# Single substitutions in a minibinder against a helix-turn-helix protein

The target is a DNA-binding helix-turn-helix protein from Gammaproteobacteria.

Target sequence: MTTQPETAPLSLFDGRVKLGDRLKTAREGTKLSRDAVVERATTGFSRSSLQAWEAGEREPSLDNLFELAQIYGTHPWELLTGQRSEYPASNDDDYAYVAAYDIEASAGHGMFTDGAVKPDRYLAFRRQWIRERGLDTNQLAAIFTKGDSMTPTVPDGATIVIDLRHRMPVDGKIFVIRIGDRLWIKRTRWIPTGALRLISDNPDYEPFDIPRAELNHGDFEVCGQVVNASFDLY

Starting binder sequence: SEEADMERRAFYLIKLLEFFLKLMRELLPLVKAGDEEARKEFEGAMRIFEKVMDYARKKGFNPIVLKSLMREYEEIVKEFNS

Computed backbone of the complex, before any changes:
Amino acid sequence: MTTQPETAPLSLFDGRVKLGDRLKTAREGTKLSRDAVVERATTGFSRSSLQAWEAGEREPSLDNLFELAQIYGTHPWELLTGQRSEYPASNDDDYAYVAAYDIEASAGHGMFTDGAVKPDRYLAFRRQWIRERGLDTNQLAAIFTKGDSMTPTVPDGATIVIDLRHRMPVDGKIFVIRIGDRLWIKRTRWIPTGALRLISDNPDYEPFDIPRAELNHGDFEVCGQVVNASFDLY
Amino acid sequence: SEEADMERRAFYLIKLLEFFLKLMRELLPLVKAGDEEARKEFEGAMRIFEKVMDYARKKGFNPIVLKSLMREYEEIVKEFNS
């Protein structure tokens, strides 16, 4: 009695031969000869290299794989894995994707800023929206919030976007701050003694101060500046 | 443009790294049980993950997300070696 490997749902098991077959199929689907592909390529690979990759004799570099995917109009994911992409390529030029985290999903001594918590999902933003604000997609994070301490500015359940480049508090601006193993969303103000005042926009919550001596200790971190908040009104 | 292409590559690489981690987690119990084909696939996924991660780091893609993916990878490999 022969049993199939229960893990065989993913084509990565088949290595270079299956990758080569997918490369050849993609090229033939575009009706391009190997010479035509080489003529379009900017990475400078030879016809014989392409032939060896298709035959499974060698593996292309990632730069070459990305270029082939671009020439063939397909995703490098699909070439590498044989699995369809969850995200359609036709809209990638219009959208950027920002990692989103649940504010309550912090790990004990670690936070999303040190990689201890993986993203809950990715949110799409128009690239134009990001560029117009001078933001950098690779330096943004989104956070799904909870609680009413910043009401009405940031209501319970709002999604905020933070700019991870801005770690120095600015008077009157809103920051995500880690104290211990929790994240807080506060408006900041510097006190003349050098302490940082953390203010809830909801007046039912009292402000509190972080002494100057504690600002550089490991129990305190400024994660980034809140640059956007969005929420449902259902 | 070149910037738009690199941003698109960044997202694809993140999703590809996540795929390899998911695959490795699914294979790990079978590897522990002595399944030889699962072990070969696991080791193949490790090699590809490391290649893609190295490329992504050199290109300066989202360092916080890459750090998170690398920590998960290290946990999986530690369990693989235990």

All structures and effects on binding described here come from computation, and none has been measured.

## 1. Y55E

Y55E, in the binder's second helix, is predicted to be neutral, and the starting design remains the parent. Y55 lies against target L62, D63 and F66 and hydrogen-bonds to D63. Glutamate keeps only the L62 packing and brings a negative charge near that of D63. Elsewhere, binder Y12 gains a hydrogen bond to the target S90 backbone, while other contacts lapse. The contacts do not explain why these losses are tolerated.

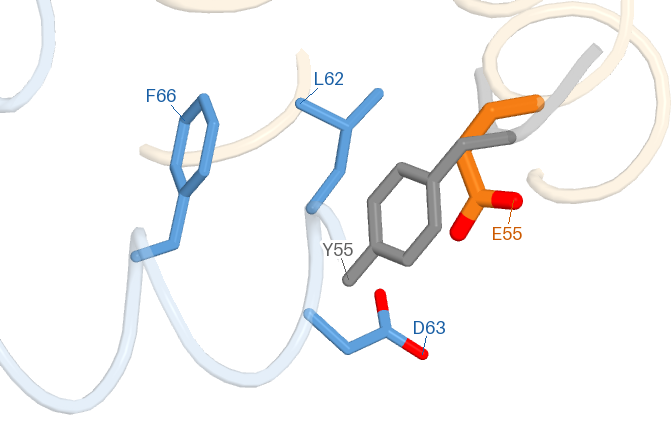
Y55E with target L62, D63 and F66, showing the old side chain in gray, the new one in orange and target residues in blue. In every panel, a dashed line is a polar contact in that particular model; the description keeps to bonds found in a majority of the models.

## 2. L30H

Predicted affinity is essentially unchanged by L30H in the first helix, so the parent stands. Neither leucine nor histidine keeps a steady contact with the target, which probably explains why a more polar side chain matters little here.

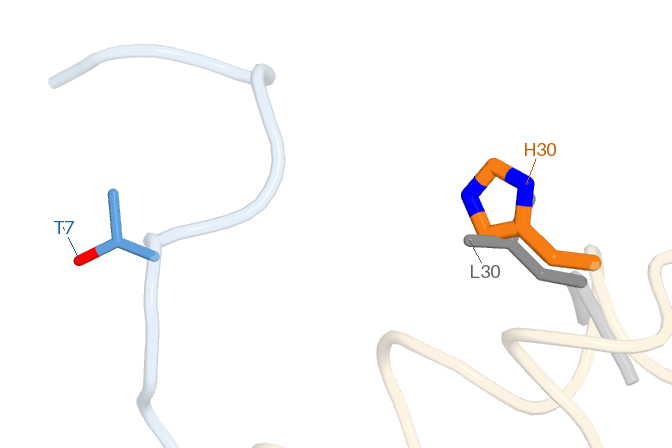
L30H, shown with target T7.

## 3. R9L

The R9L candidate comes out level with the parent in the prediction and is set aside. R9, on the first helix, forms a salt bridge with target D63 and rests against F66. Leucine cannot pair with the acid and only grazes the ring, suggesting that this salt bridge contributes little on balance.

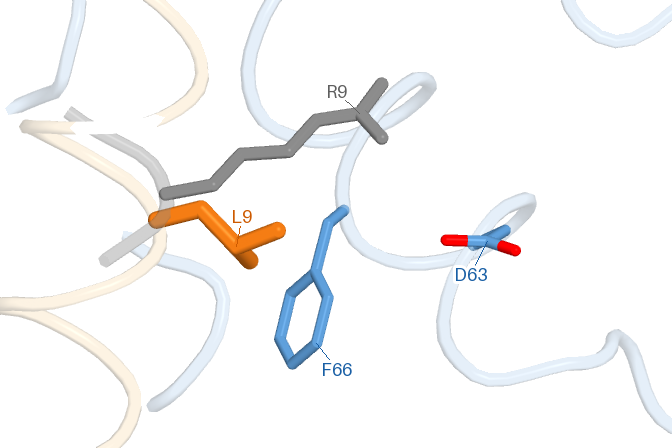
R9L beside target D63 and F66.

## 4. F61M

F61M, in the loop between the binder's second and third helices, ties with the parent by the score and is not kept. Both side chains make only marginal contact with target N138, so there is little packing to lose. Binder F19 gains a contact with target F13, without evident benefit.

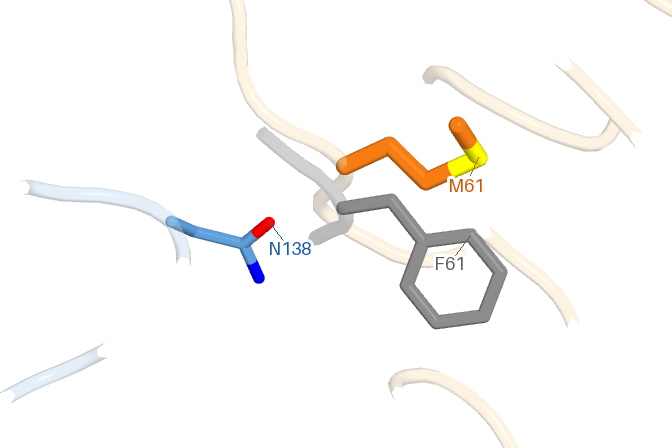
F61M near target N138.

## 5. F19L

With F19L in the first helix, the candidate comes out far ahead in the prediction and becomes the parent. Phenylalanine contacts target L10, W77, T81 and Q83, whereas leucine sits against W77 and Y87. Its neighbours also engage more fully: binder L16 gains target F66 and P76, and binder F20 gains W77. Farther away, binder E7 loses its packing against target R127, and binder N62 its backbone hydrogen bond to target N138. A plausible reading is that an aliphatic side chain fits beside W77 more easily than a rigid ring, letting the helix settle onto this hydrophobic surface.

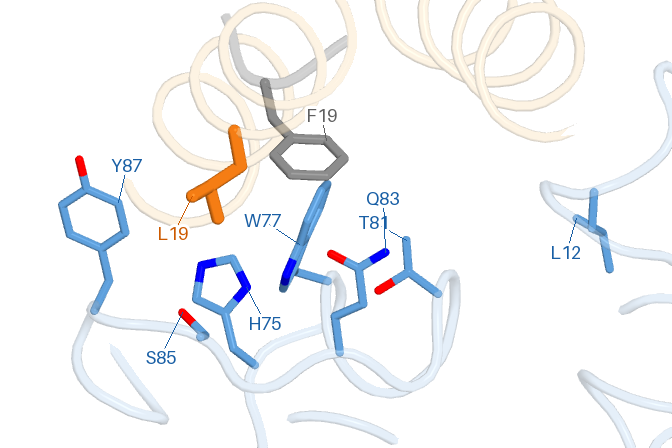
F19L among target residues including W77, T81, Q83 and Y87.

## 6. K15T

Adding K15T gives a better predicted binder, and the substitution is carried forward with F19L. Lysine, one helical turn from position 19, lies against target Y87. Threonine preserves that contact and adds a hydrogen bond to target H75. Nearby, binder E18 gains a hydrogen bond to target Y87 and packing against Y122, although binder L16 and I48 lose contact with target P76 and L80, respectively. The short hydroxyl-bearing side chain appears to suit the histidine better than a long cationic one, and the adjustment at E18 may also contribute.

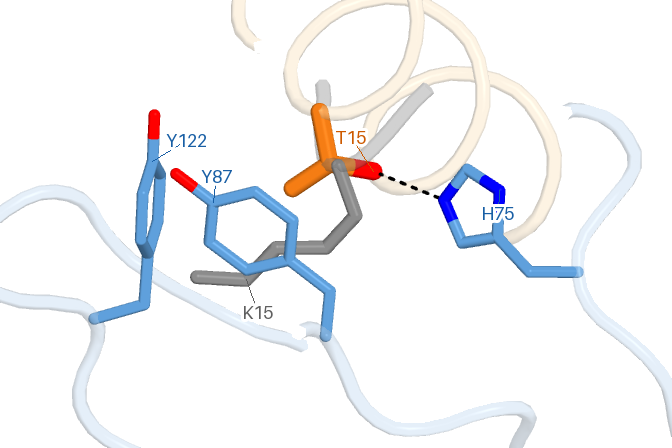
K15T with target H75, Y87 and Y122.

## 7. A10S

A10S leaves predicted affinity about where it was and is not adopted. This first-helix alanine only brushes target N138, while serine hydrogen-bonds to it. The bond may do little more than repay the cost of taking the hydroxyl out of water, and binder E18 also loses its packing against target Y122.

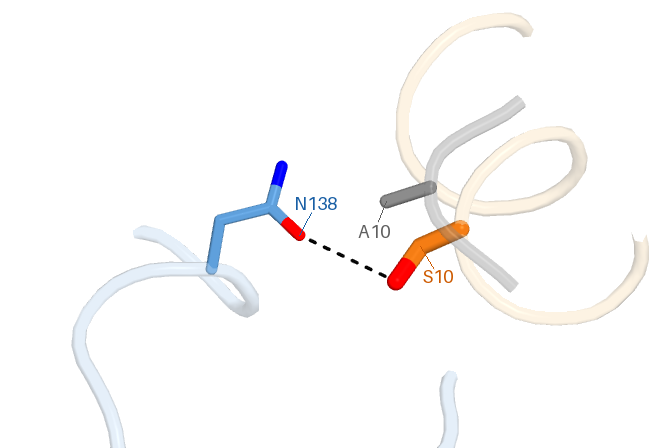
A10S next to target N138.

## 8. Y12K

The first-helix substitution Y12K is neither superior nor inferior by the score, and tyrosine is retained. Y12 lies on target F66 and P76 and hydrogen-bonds to the S90 backbone. Lysine maintains both packing contacts and bonds instead to target Q70, which binder R8 releases. Its methylene chain can apparently stand in for the ring.

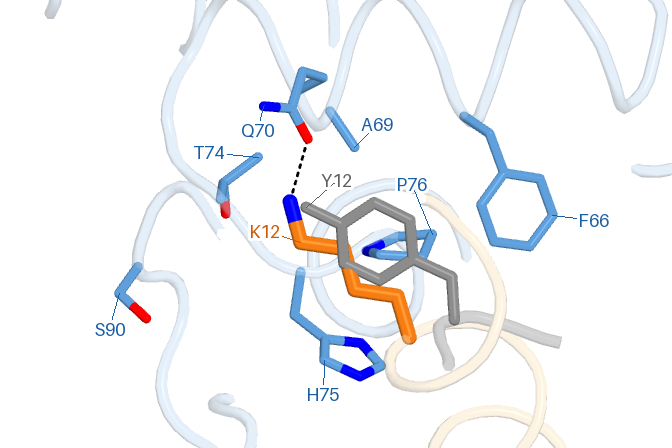
Y12K amid target residues including F66, Q70, P76 and S90.

## 9. L19M

L19M is predicted to be neutral, so the parent keeps its leucine. In the parent, L19 touches target W77, E86 and Y87, while methionine reaches H75, W77, S85 and Y87. Both are non-aromatic hydrophobic residues that span W77 and Y87. Their equivalence supports the inference that this site prefers an adaptable aliphatic group to phenylalanine.

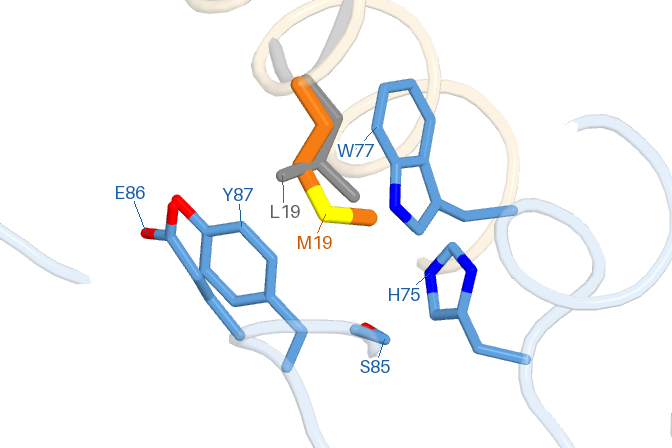
L19M with target H75, W77, S85, E86 and Y87.

## 10. M6H

The candidate bearing M6H is a comparable predicted binder and does not replace the parent. Near the start of the first helix, methionine scarcely reaches target N138, whereas histidine forms a hydrogen bond with it. As with A10S, an extra polar contact to this loop asparagine brings no clear advantage.

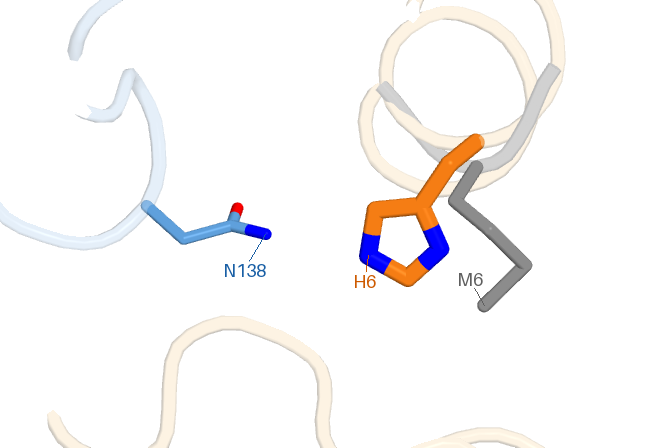
M6H alongside target N138.

## 11. S68A

In the third helix, S68A makes no appreciable difference to predicted affinity and is not carried forward. Serine sits against target G115 and hydrogen-bonds to the V117 backbone. Alanine gives up that bond but touches G115 and K118, and its backbone bonds to that of G115. The hydroxyl seems dispensable when the residue stays small enough to lie close to this loop.

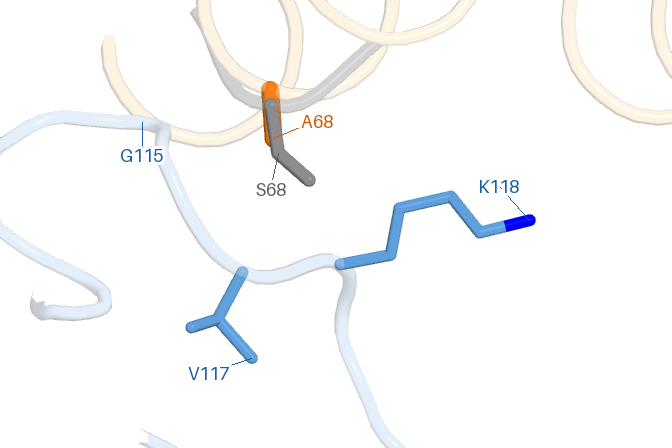
S68A facing target G115, V117 and K118.

## 12. D5I

D5I comes out even in the prediction, leaving the parent unchanged. Aspartate and isoleucine alike make only glancing contact with target T42. This end of the first helix probably offers too little target surface for a hydrophobic side chain to bury.

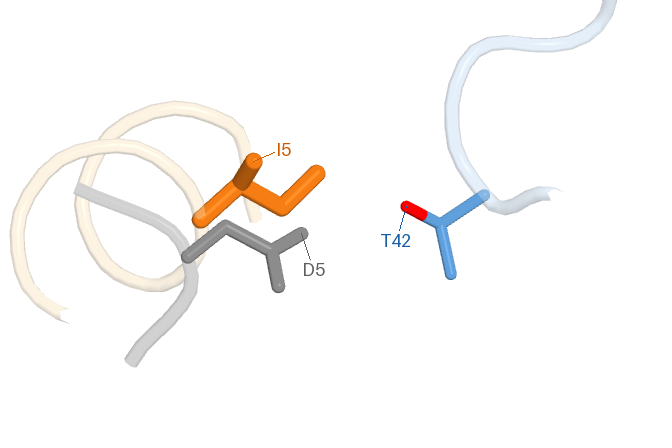
D5I, drawn with target T42.

## 13. L13S

Predicted affinity is higher with L13S, which joins F19L and K15T in the parent. Leucine at this first-helix position rests on target F66, and serine hardly touches it. Binder L16 regains target P76, and binder F11 gains target N91 while losing Y97. The salt bridge from binder R8 to target D93 disappears, as does the packing of binder I14 against target Y122. These exchanges do not clearly account for the gain, though reduced bulk beside F66 may let the helix seat more favorably.

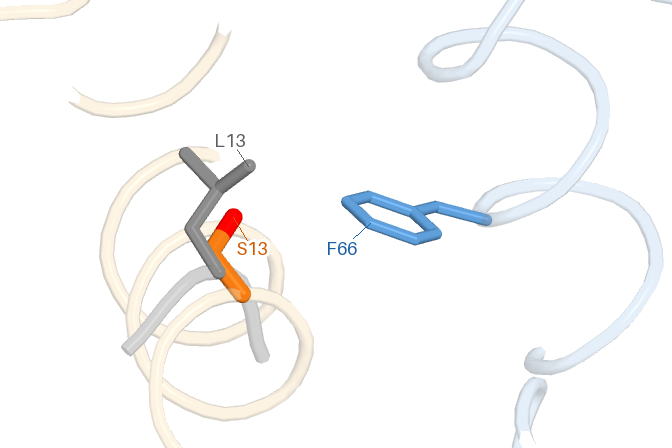
L13S opposite target F66.

## 14. K67E

The charge reversal K67E in the third helix matches the parent by the score and is not retained. Lysine lies along target D114, while glutamate lies against G115, and binder R71 gains a hydrogen bond to the D114 backbone. The lysine forms no salt bridge with that aspartate in the model, which may be why its charge matters little.

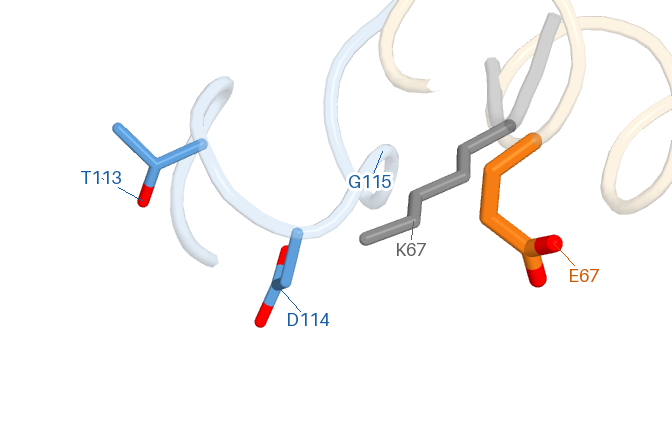
K67E by target T113, D114 and G115.

## 15. S68Q

S68Q is predicted to be deleterious, and the parent keeps serine. S68 contacts target G115, and the longer glutamine extends to K118 as well. Because alanine also touches K118 without penalty, that contact alone is unlikely to be responsible. More probably, glutamine is too large for the close approach between the third helix and this target loop.

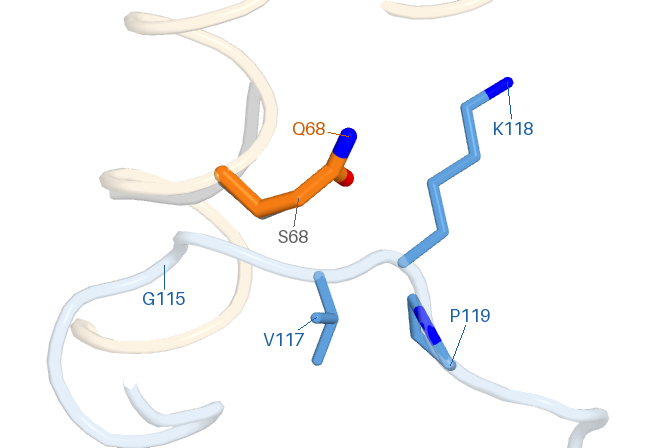
S68Q with target G115, V117, K118 and P119.

## The resulting design and what the target favors

The best design carries L13S, K15T and F19L. It comes out far ahead of the starting design in the prediction, and its interface is modelled with confidence.

Final binder sequence: SEEADMERRAFYSITLLELFLKLMRELLPLVKAGDEEARKEFEGAMRIFEKVMDYARKKGFNPIVLKSLMREYEEIVKEFNS

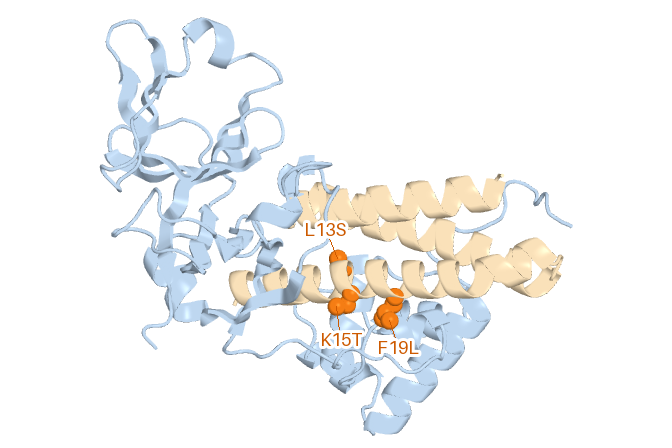
The final complex, with the target in pale blue, the binder in pale orange and side chains that differ from the start as orange spheres.

The predictions favor a largely hydrophobic first-helix face, in which binder Y12, L16, L19 and F20 cover the target surface formed by F66, P76, W77, L80 and Y87. Position 19 has the largest effect, preferring leucine or methionine to phenylalanine. Position 15 does better with threonine, which can hydrogen-bond to target H75, than with lysine. Position 13 favors a small serine over leucine, while position 12 accepts either tyrosine or lysine against target F66 and P76.

Around this core, binder I48 and V52 meet target L12, F13 and L62, and binder I64 meets target F112, T113 and L164. Like L16 and F20, these positions are not varied, so their importance is inferred from contacts alone. Binder position 68, against target G115, is best kept small, as serine or alanine.

The substitutions tried at binder positions 5, 9, 30, 55, 61 and 67 change little, and added hydrogen bonds to target N138 from positions 6 or 10 bring no predicted gain. What the predictions chiefly disfavor is bulk where the helices approach the target: an aromatic ring at 19, lysine at 15, leucine at 13 and glutamine at 68.